The target is the REDY-like protein HapK from Gammaproteobacteria.

Target sequence: MDSVIVLFNLKEGADPAEYQAWARSRDLVEVNRLPSVENFRVLRCVGLLGGTDAPPYQYAEVIDLNSMEKFGEDIQSDTVGQLAAEFGQFADSPIFIHCQDL

Starting antibody Fv: VH: QVQLQQSGPRLVRPSQTLSLTCAISGDSVSSRKYSWSWIRQSPSRGLEWLGRTGYISGWSNDYAVSVKSRITVNPDTSRNQFTLQLNSVTPEDTALYYCARGTYRSSALDIWGQGTLVTVSS VL: QSALTQPASVSGSPGQSITISCTGTSSGFGPFQPISWYQQHPDKAPKVLLYETSKRPSGVSSRFSGSKSGNTASLTISGLQAEDQADYHCSSSFLFFGPVFGGGTKLTVL

Predicted structure:
Amino acid sequence: MDSVIVLFNLKEGADPAEYQAWARSRDLVEVNRLPSVENFRVLRCVGLLGGTDAPPYQYAEVIDLNSMEKFGEDIQSDTVGQLAAEFGQFADSPIFIHCQDL
Amino acid sequence: QVQLQQSGPRLVRPSQTLSLTCAISGDSVSSRKYSWSWIRQSPSRGLEWLGRTGYISGWSNDYAVSVKSRITVNPDTSRNQFTLQLNSVTPEDTALYYCARGTYRSSALDIWGQGTLVTVSS
Amino acid sequence: QSALTQPASVSGSPGQSITISCTGTSSGFGPFQPISWYQQHPDKAPKVLLYETSKRPSGVSSRFSGSKSGNTASLTISGLQAEDQADYHCSSSFLFFGPVFGGGTKLTVL
């Protein structure tokens, strides 16, 4: 099974409550409706285990895919393009990591 | 027919702000379908995308990391244009500057302005 | 240096087919990365030839075709003509990240 991991902090000046409201109403709803997406979660990073330091990223996304090729097709739609642009208003230089099950 | 017409100074001194304007005819800067970009071209770096503005669910901007601290792209709906401001310029910013229309999905740049050669020199 | 690598120059004779390559230097051209190609004549702005890897805008000759395999995209020009002599640029983008351009390829028609 292929997955995409997304790691990011919010842009300077972005309101976390506004981002979280958007994520719940738009991102989580729309991405989970894609035919290629098995499951999609957005995680707020709370802290490092074993310490008090801030996590290196404020948020993580986990996108489990039933087909990486179909996902590539799904994200080329105008709908996903607009969703990605909305995400980009909040996320500061997010890192997208392609992963596969061992 | 959509056209992009550029204007602005061709000579800028080091440490000043480079300002260029791109006027749009045949389309709207507030279109929900298109984004509006600035690109520059130099012999040493080739084509380099600098940033864009667009109207999705409100105005948004994206900037290239290399210029993010110095760049602003502003839409002007009343004049149907968008501007580039690049602060604290150096001779390394000497280039041929283009404005261009693009789509969000592919970022393909399908309509280009005529180009403005900007020289940064004392 | 560019994140996309193109040959500095290619040449061909009228009537031949030529191919210009564009190779990614990091994660390659995965399904997330649509490819665009631009033609630029001297002292002119670039003109889009292909978008989304292989799609032609209205008014672009069917002599121009595009493909992608692995981390390499290709522009093919069939039936080469003198007016095809120009610079050719590839670009790639991912979602809201802006396009990254290749270094360009000068095509000479002999």

All structures and binding effects here are computed estimates that would need confirming at the bench.

The first step is VH R105K + VL F96M, with each chain numbered sequentially. VH Arg105 in CDR-H3 lies against target Gln76 and Ser77, while VL Phe96 in CDR-L3 rests on target Ala84, Phe87, Gly88 and Pro94. The predicted effect on binding is favorable, and this becomes the working design. VH Lys105 forms a salt bridge with target Asp78, and VL Met96 nestles against target Ala84, Phe87 and Phe96. The charge pair, the more flexible hydrophobic side chain or both could be responsible.

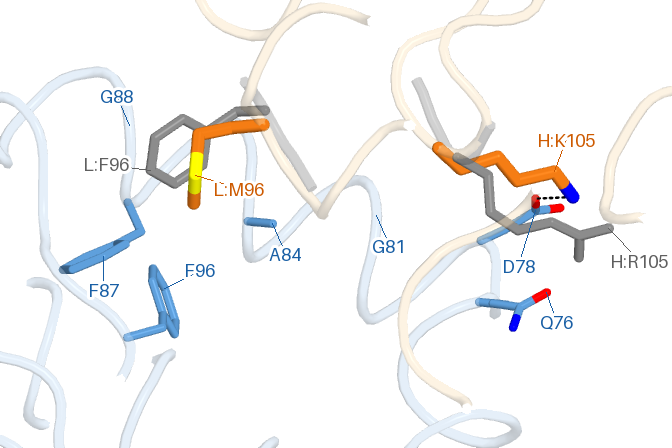
VH R105K + VL F96M near target Asp78, Ala84, Phe87 and Phe96, with old side chains gray, new ones orange and target residues blue. Each close-up shows one of several predicted models, with close polar atoms joined by dashes; some don't hold up in repeat predictions, and the text doesn't count them.

Next is VH S60T + VL F32D. VH Ser60 in CDR-H2 grazes target Gln89, and VL Phe32 in CDR-L1 covers target Met68, Phe71 and Ile75. Owing to these mutations, the modelled complex weakens. No reliable binding geometry emerges, but a carboxylate beside that greasy patch is a plausible cost.

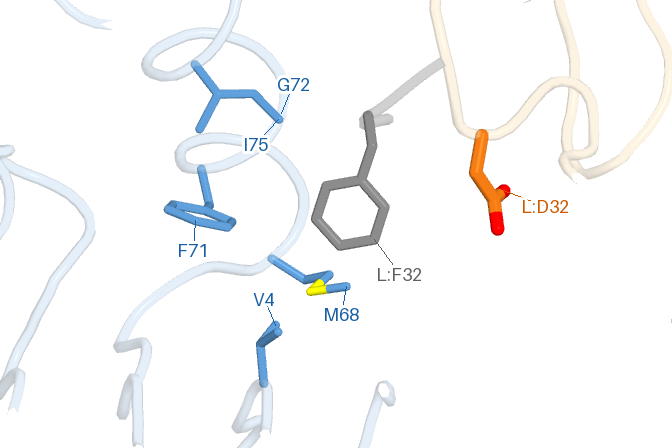
VL F32D overlaid on the earlier pose, near target Met68, Phe71 and Ile75.

VL F32M + M96R changes the same phenylalanine, along with the methionine touching target Ala84, Phe87 and Phe96. With both present, predicted binding appears greatly diminished. The antibody cannot be placed confidently. Burying arginine's charge among nonpolar residues may be the trouble, though it is not tested alone.

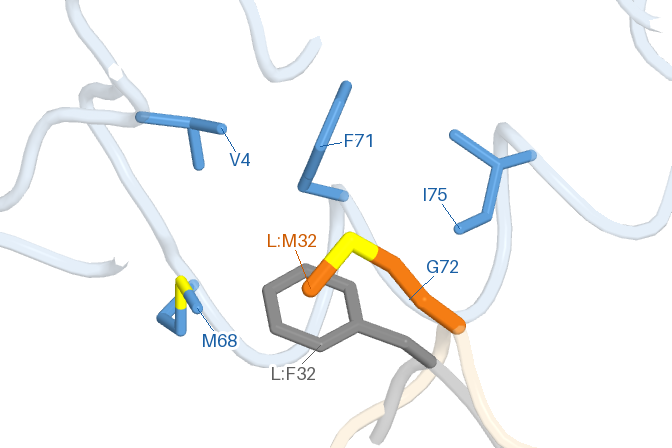
VL F32M superimposed on the earlier pose, beside target Met68, Phe71 and Ile75.

VL F32I + L95Y again replaces the ring on the target's Met68 patch, plus a CDR-L3 leucine contacting target Ile75, Ala84 and Phe96. The bottom line is poorer predicted binding. The new contacts are uncertain; a branched isoleucine or a bulkier, more polar tyrosine could each fit less well.

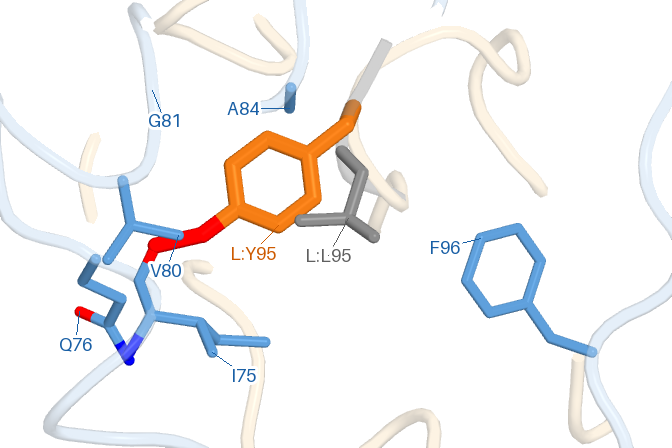
VL L95Y among target Ile75, Ala84 and Phe96.

In VH S57Y + VL M96V, the old serine brushes target Gln89, and the methionine sits on target Ala84, Phe87 and Phe96. Relative to the working design, computed binding deteriorates sharply, with no trustworthy pose. Valine may lack the reach of methionine or phenylalanine, or tyrosine may crowd CDR-H2.

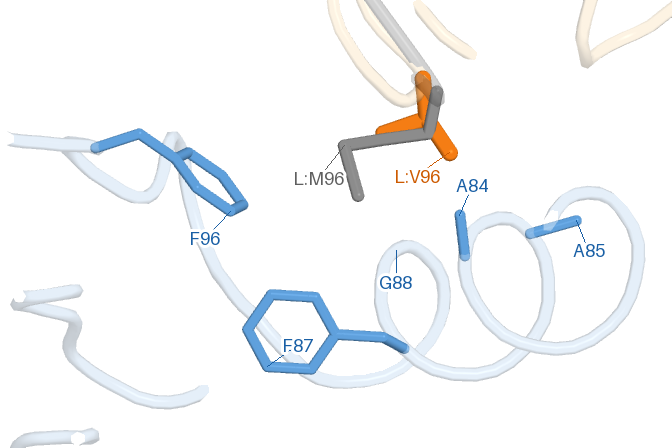
VL M96V overlaid on the earlier pose, near target Ala84, Phe87 and Phe96.

VL F94A removes a CDR-L3 ring that leans on target Ile75 and Phe96. Its effect on predicted binding is strongly detrimental. There is no dependable structure to inspect, but this single mutation suggests that the ring supplies important packing, supports the loop, or both.

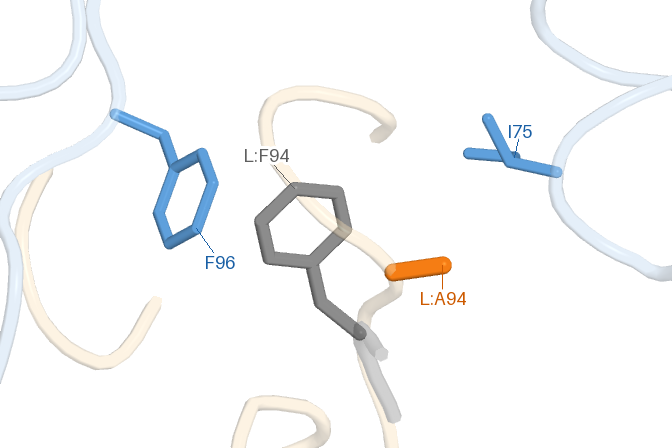
VL F94A beside target Ile75 and Phe96.

VL F32Y + F97T alters two rings, the first on target Met68, Phe71 and Ile75, the second on target Pro94 and Phe96. The complex is expected to hold about as before, and the working design stays unchanged. VL Tyr32 meets target Met68 and Gly72, while VL Thr97 retains target Phe96. Elsewhere, VH Asn61 gains a backbone hydrogen bond to target Lys11 and VL Met96 reaches target Pro94, perhaps offsetting the lost packing.

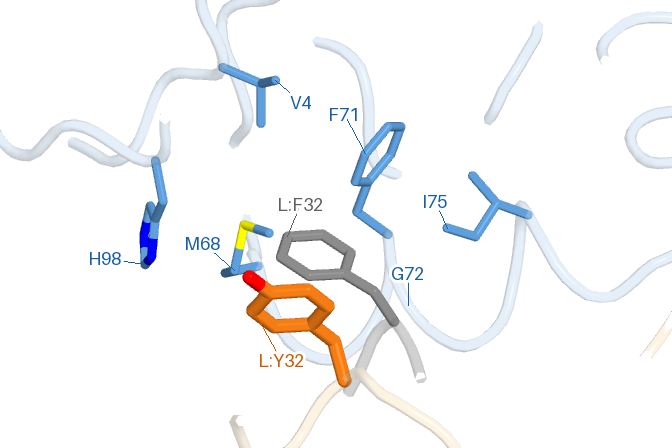
VL F32Y with target Met68, Phe71, Gly72 and Ile75.

VH W59D replaces a CDR-H2 tryptophan that only skims target Gln89. With this mutation present, modelled binding appears much diminished, and no pose is convincing. So faint a contact does not explain the loss; the tryptophan may instead support the loop's shape.

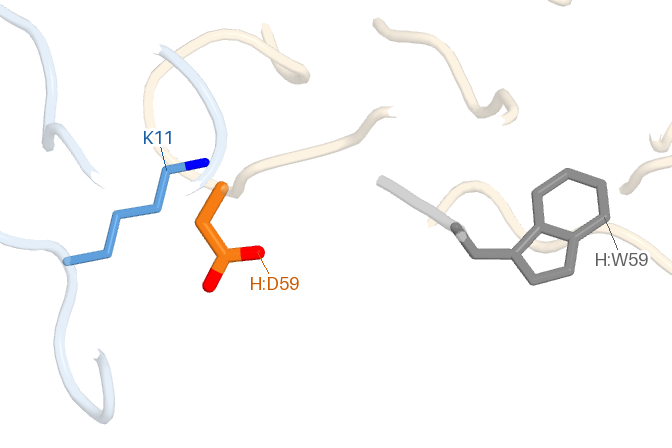
VH W59D placed on the earlier pose, with target Lys11.

VH W59R + S60G changes that tryptophan and its neighbor, both at the fringe of target Gln89. The result is far poorer predicted binding, again without a reliable pose. Since variants with either charge at VH position 59 fare badly, loss of the ring seems the common cause, although glycine could also loosen the loop.

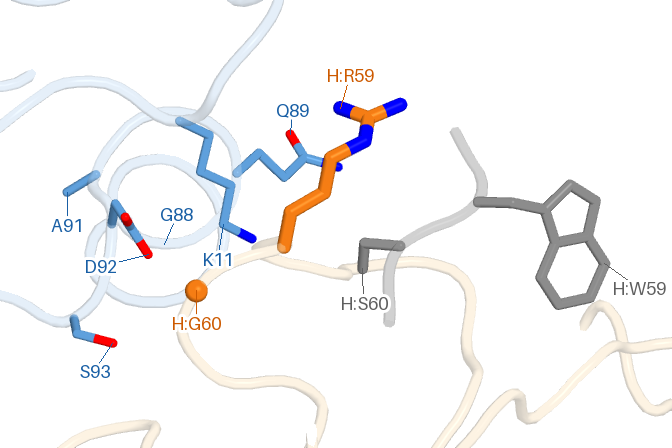
VH W59R + S60G overlaid on the earlier pose, near target Lys11, Gln89 and Asp92.

VL F94W enlarges the ring that meets target Ile75 and Phe96. Against the working design, computed binding deteriorates, and the geometry is uncertain. With alanine also losing, the site seems to need a particular fit more than sheer bulk.

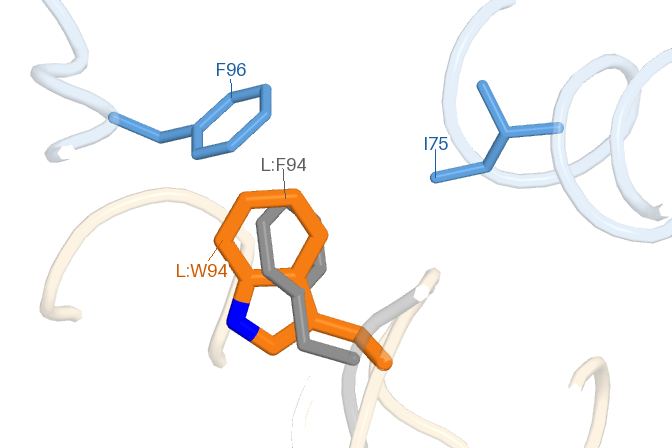
VL F94W next to target Ile75 and Phe96.

VH G58K + VL P31I replaces a CDR-H2 glycine that hardly reaches target Gln89 and a CDR-L1 proline resting on target Met68 and Glu69. The predicted effect is favorable, and both mutations are kept. VH Lys58 makes a salt bridge to target Glu18 and lies along target Gln89, with a backbone hydrogen bond to it. VL Ile31 makes only glancing contacts.

VH Asn61 and Asp62 now engage target Lys11 through a backbone hydrogen bond and a salt bridge respectively, and VH Tyr104 meets target Ala85. The richer polar network is a likely explanation, but neither mutation is isolated.

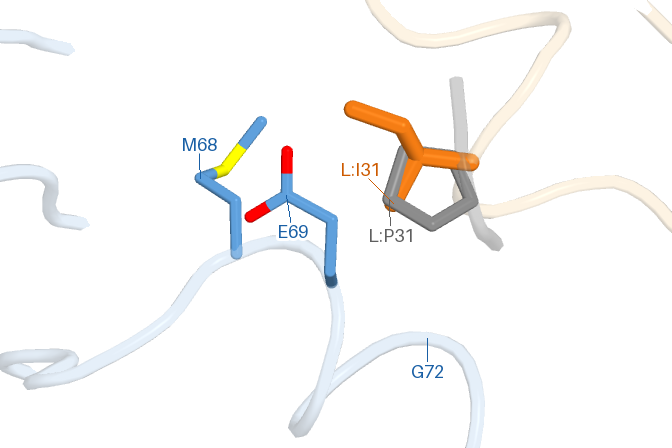
VL P31I near target Met68, Glu69 and Gly72.

In VH S57E + VL L95F, the old serine by now hydrogen-bonds to target Gln89, and the leucine touches target Ile75, Ala84 and Phe96. Owing to the pair, the modelled complex weakens. VH Glu57 merely grazes target Gln89, VL Phe95 misses target Phe96, and VH Lys105 lets go of target Gln76 and Ser77. Either the lost hydrogen bond or the bulkier ring could be to blame.

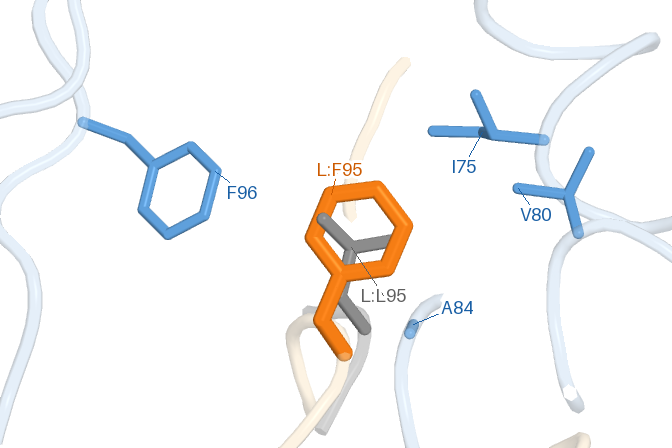
VL L95F among target Ile75, Ala84 and Phe96.

VL F94Y adds a hydroxyl to a ring that currently rests on target Phe96 alone. In its presence, predicted binding appears diminished. The tyrosine keeps that contact, but VL Ser27 loses a hydrogen bond to target His98, suggesting that even this small addition disturbs the fit.

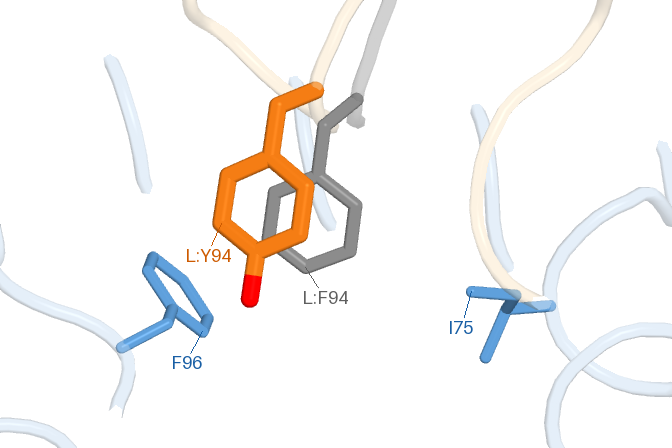
VL F94Y beside target Ile75 and Phe96.

VL I31L + L95N swaps an isoleucine skimming target Met68, Glu69, Gly72 and Gln76, and the leucine on target Ile75, Ala84 and Phe96. The upshot is poorer computed binding. VL Leu31 settles onto target Met68 and Glu69, but VL Asn95 finds no lasting partner. Losing that hydrophobic anchor probably outweighs the added packing.

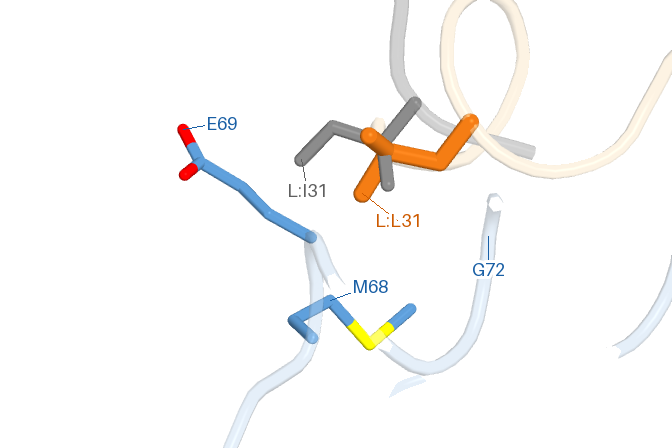
VL I31L with target Met68, Glu69 and Gly72.

VL I31G + F32M changes the same isoleucine and the ring covering target Met68, Phe71, Gly72 and Ile75. Relative to the working design, predicted binding is about unchanged, and neither mutation is kept. VL Gly31 has no stable contact, and VL Met32 just brushes target Gln76. The VH contacts rearrange, perhaps in compensation: Ser60 gains a hydrogen bond to target Gln89 as VH Ser57 and Lys58 lose theirs. This tolerance of methionine points further to VL M96R as the culprit in the earlier pair.

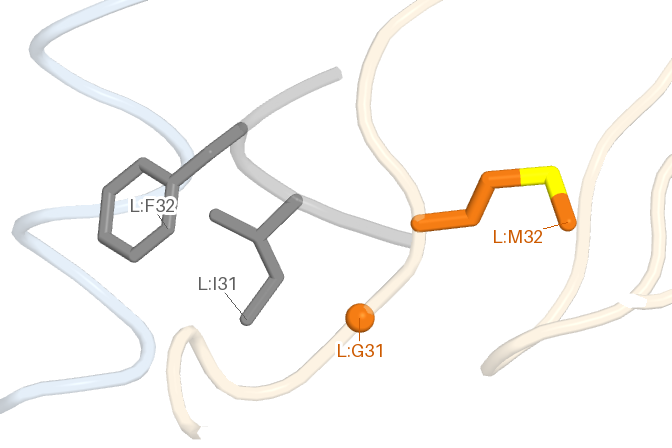
VL I31G + F32M with the old binder laid onto the new pose, and no target residue near enough to draw.

VH I56D replaces a CDR-H2 isoleucine lying on target Ala85. The effect on modelled binding is severely detrimental. VH Asp56 only grazes target Gln89, and VH Ser57 and Lys58 lose their hydrogen bonds to that residue. The isoleucine's nonpolar contact likely helps position the loop.

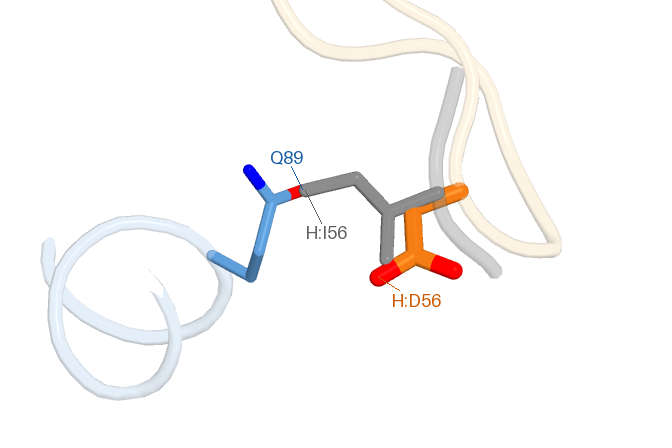
VH I56D near target Gln89, with the old binder laid onto the new pose.

VL P34K replaces a CDR-L1 proline that has no persistent contact with the target. Owing to this mutation, the predicted complex strengthens greatly, and it joins the working design. VL Lys34 lies against target Gln76, while VH Lys105 gives up its contacts there. That exchange hardly explains so large a gain; releasing proline's backbone constraint may also help.

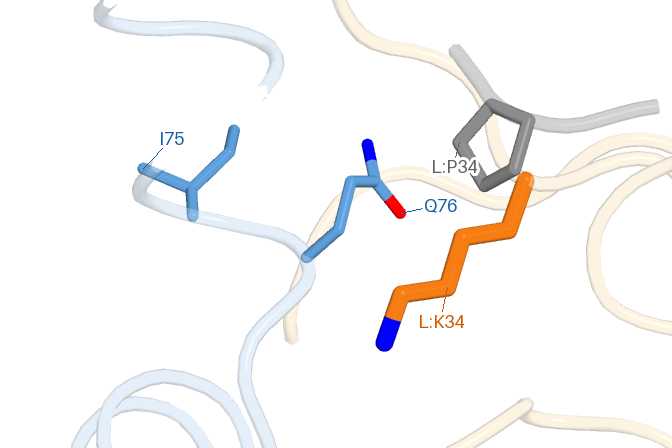
VL P34K beside target Ile75 and Gln76.

The best design overall carries VH G58K + R105K and VL P31I + P34K + F96M. It is predicted to bind far better than the start, with a confidently modelled interface.

Final sequence: VH: QVQLQQSGPRLVRPSQTLSLTCAISGDSVSSRKYSWSWIRQSPSRGLEWLGRTGYISKWSNDYAVSVKSRITVNPDTSRNQFTLQLNSVTPEDTALYYCARGTYKSSALDIWGQGTLVTVSS VL: QSALTQPASVSGSPGQSITISCTGTSSGFGIFQKISWYQQHPDKAPKVLLYETSKRPSGVSSRFSGSKSGNTASLTISGLQAEDQADYHCSSSFLMFGPVFGGGTKLTVL

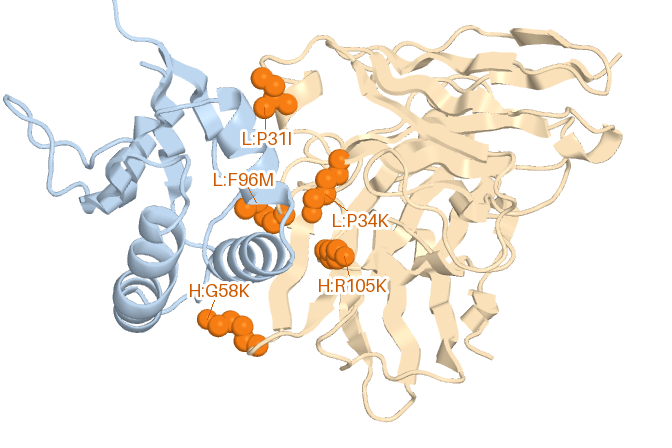
The final complex, with the target pale blue, the binder pale orange and side chains that differ from the start as orange spheres.

For this target, the predictions favor a hydrophobic CDR-L3 over target Ile75, Ala84, Phe87 and Phe96: phenylalanine at VL 94, leucine at VL 95 and a long nonpolar residue such as methionine at VL 96. VL positions 31, 32 and 97 appear more forgiving, while lysine is strongly preferred to proline at VL 34, beside target Gln76.

On VH, they favor keeping Ile56 on target Ala85, Trp59 in its loop, and hydrogen bonds from CDR-H2 to target Gln89. Complementary charges complete the interface, with VH Lys58, Asp62, Lys68 and Lys105 facing target Glu18, Lys11, Asp92 and Asp78 respectively. They argue against resizing VL Phe94 or putting aspartate at VH 56 or 59 and, less certainly because those mutations come in pairs, against replacing VL Leu95, enlarging VH Ser57, or placing a charge at VL 32 or 96.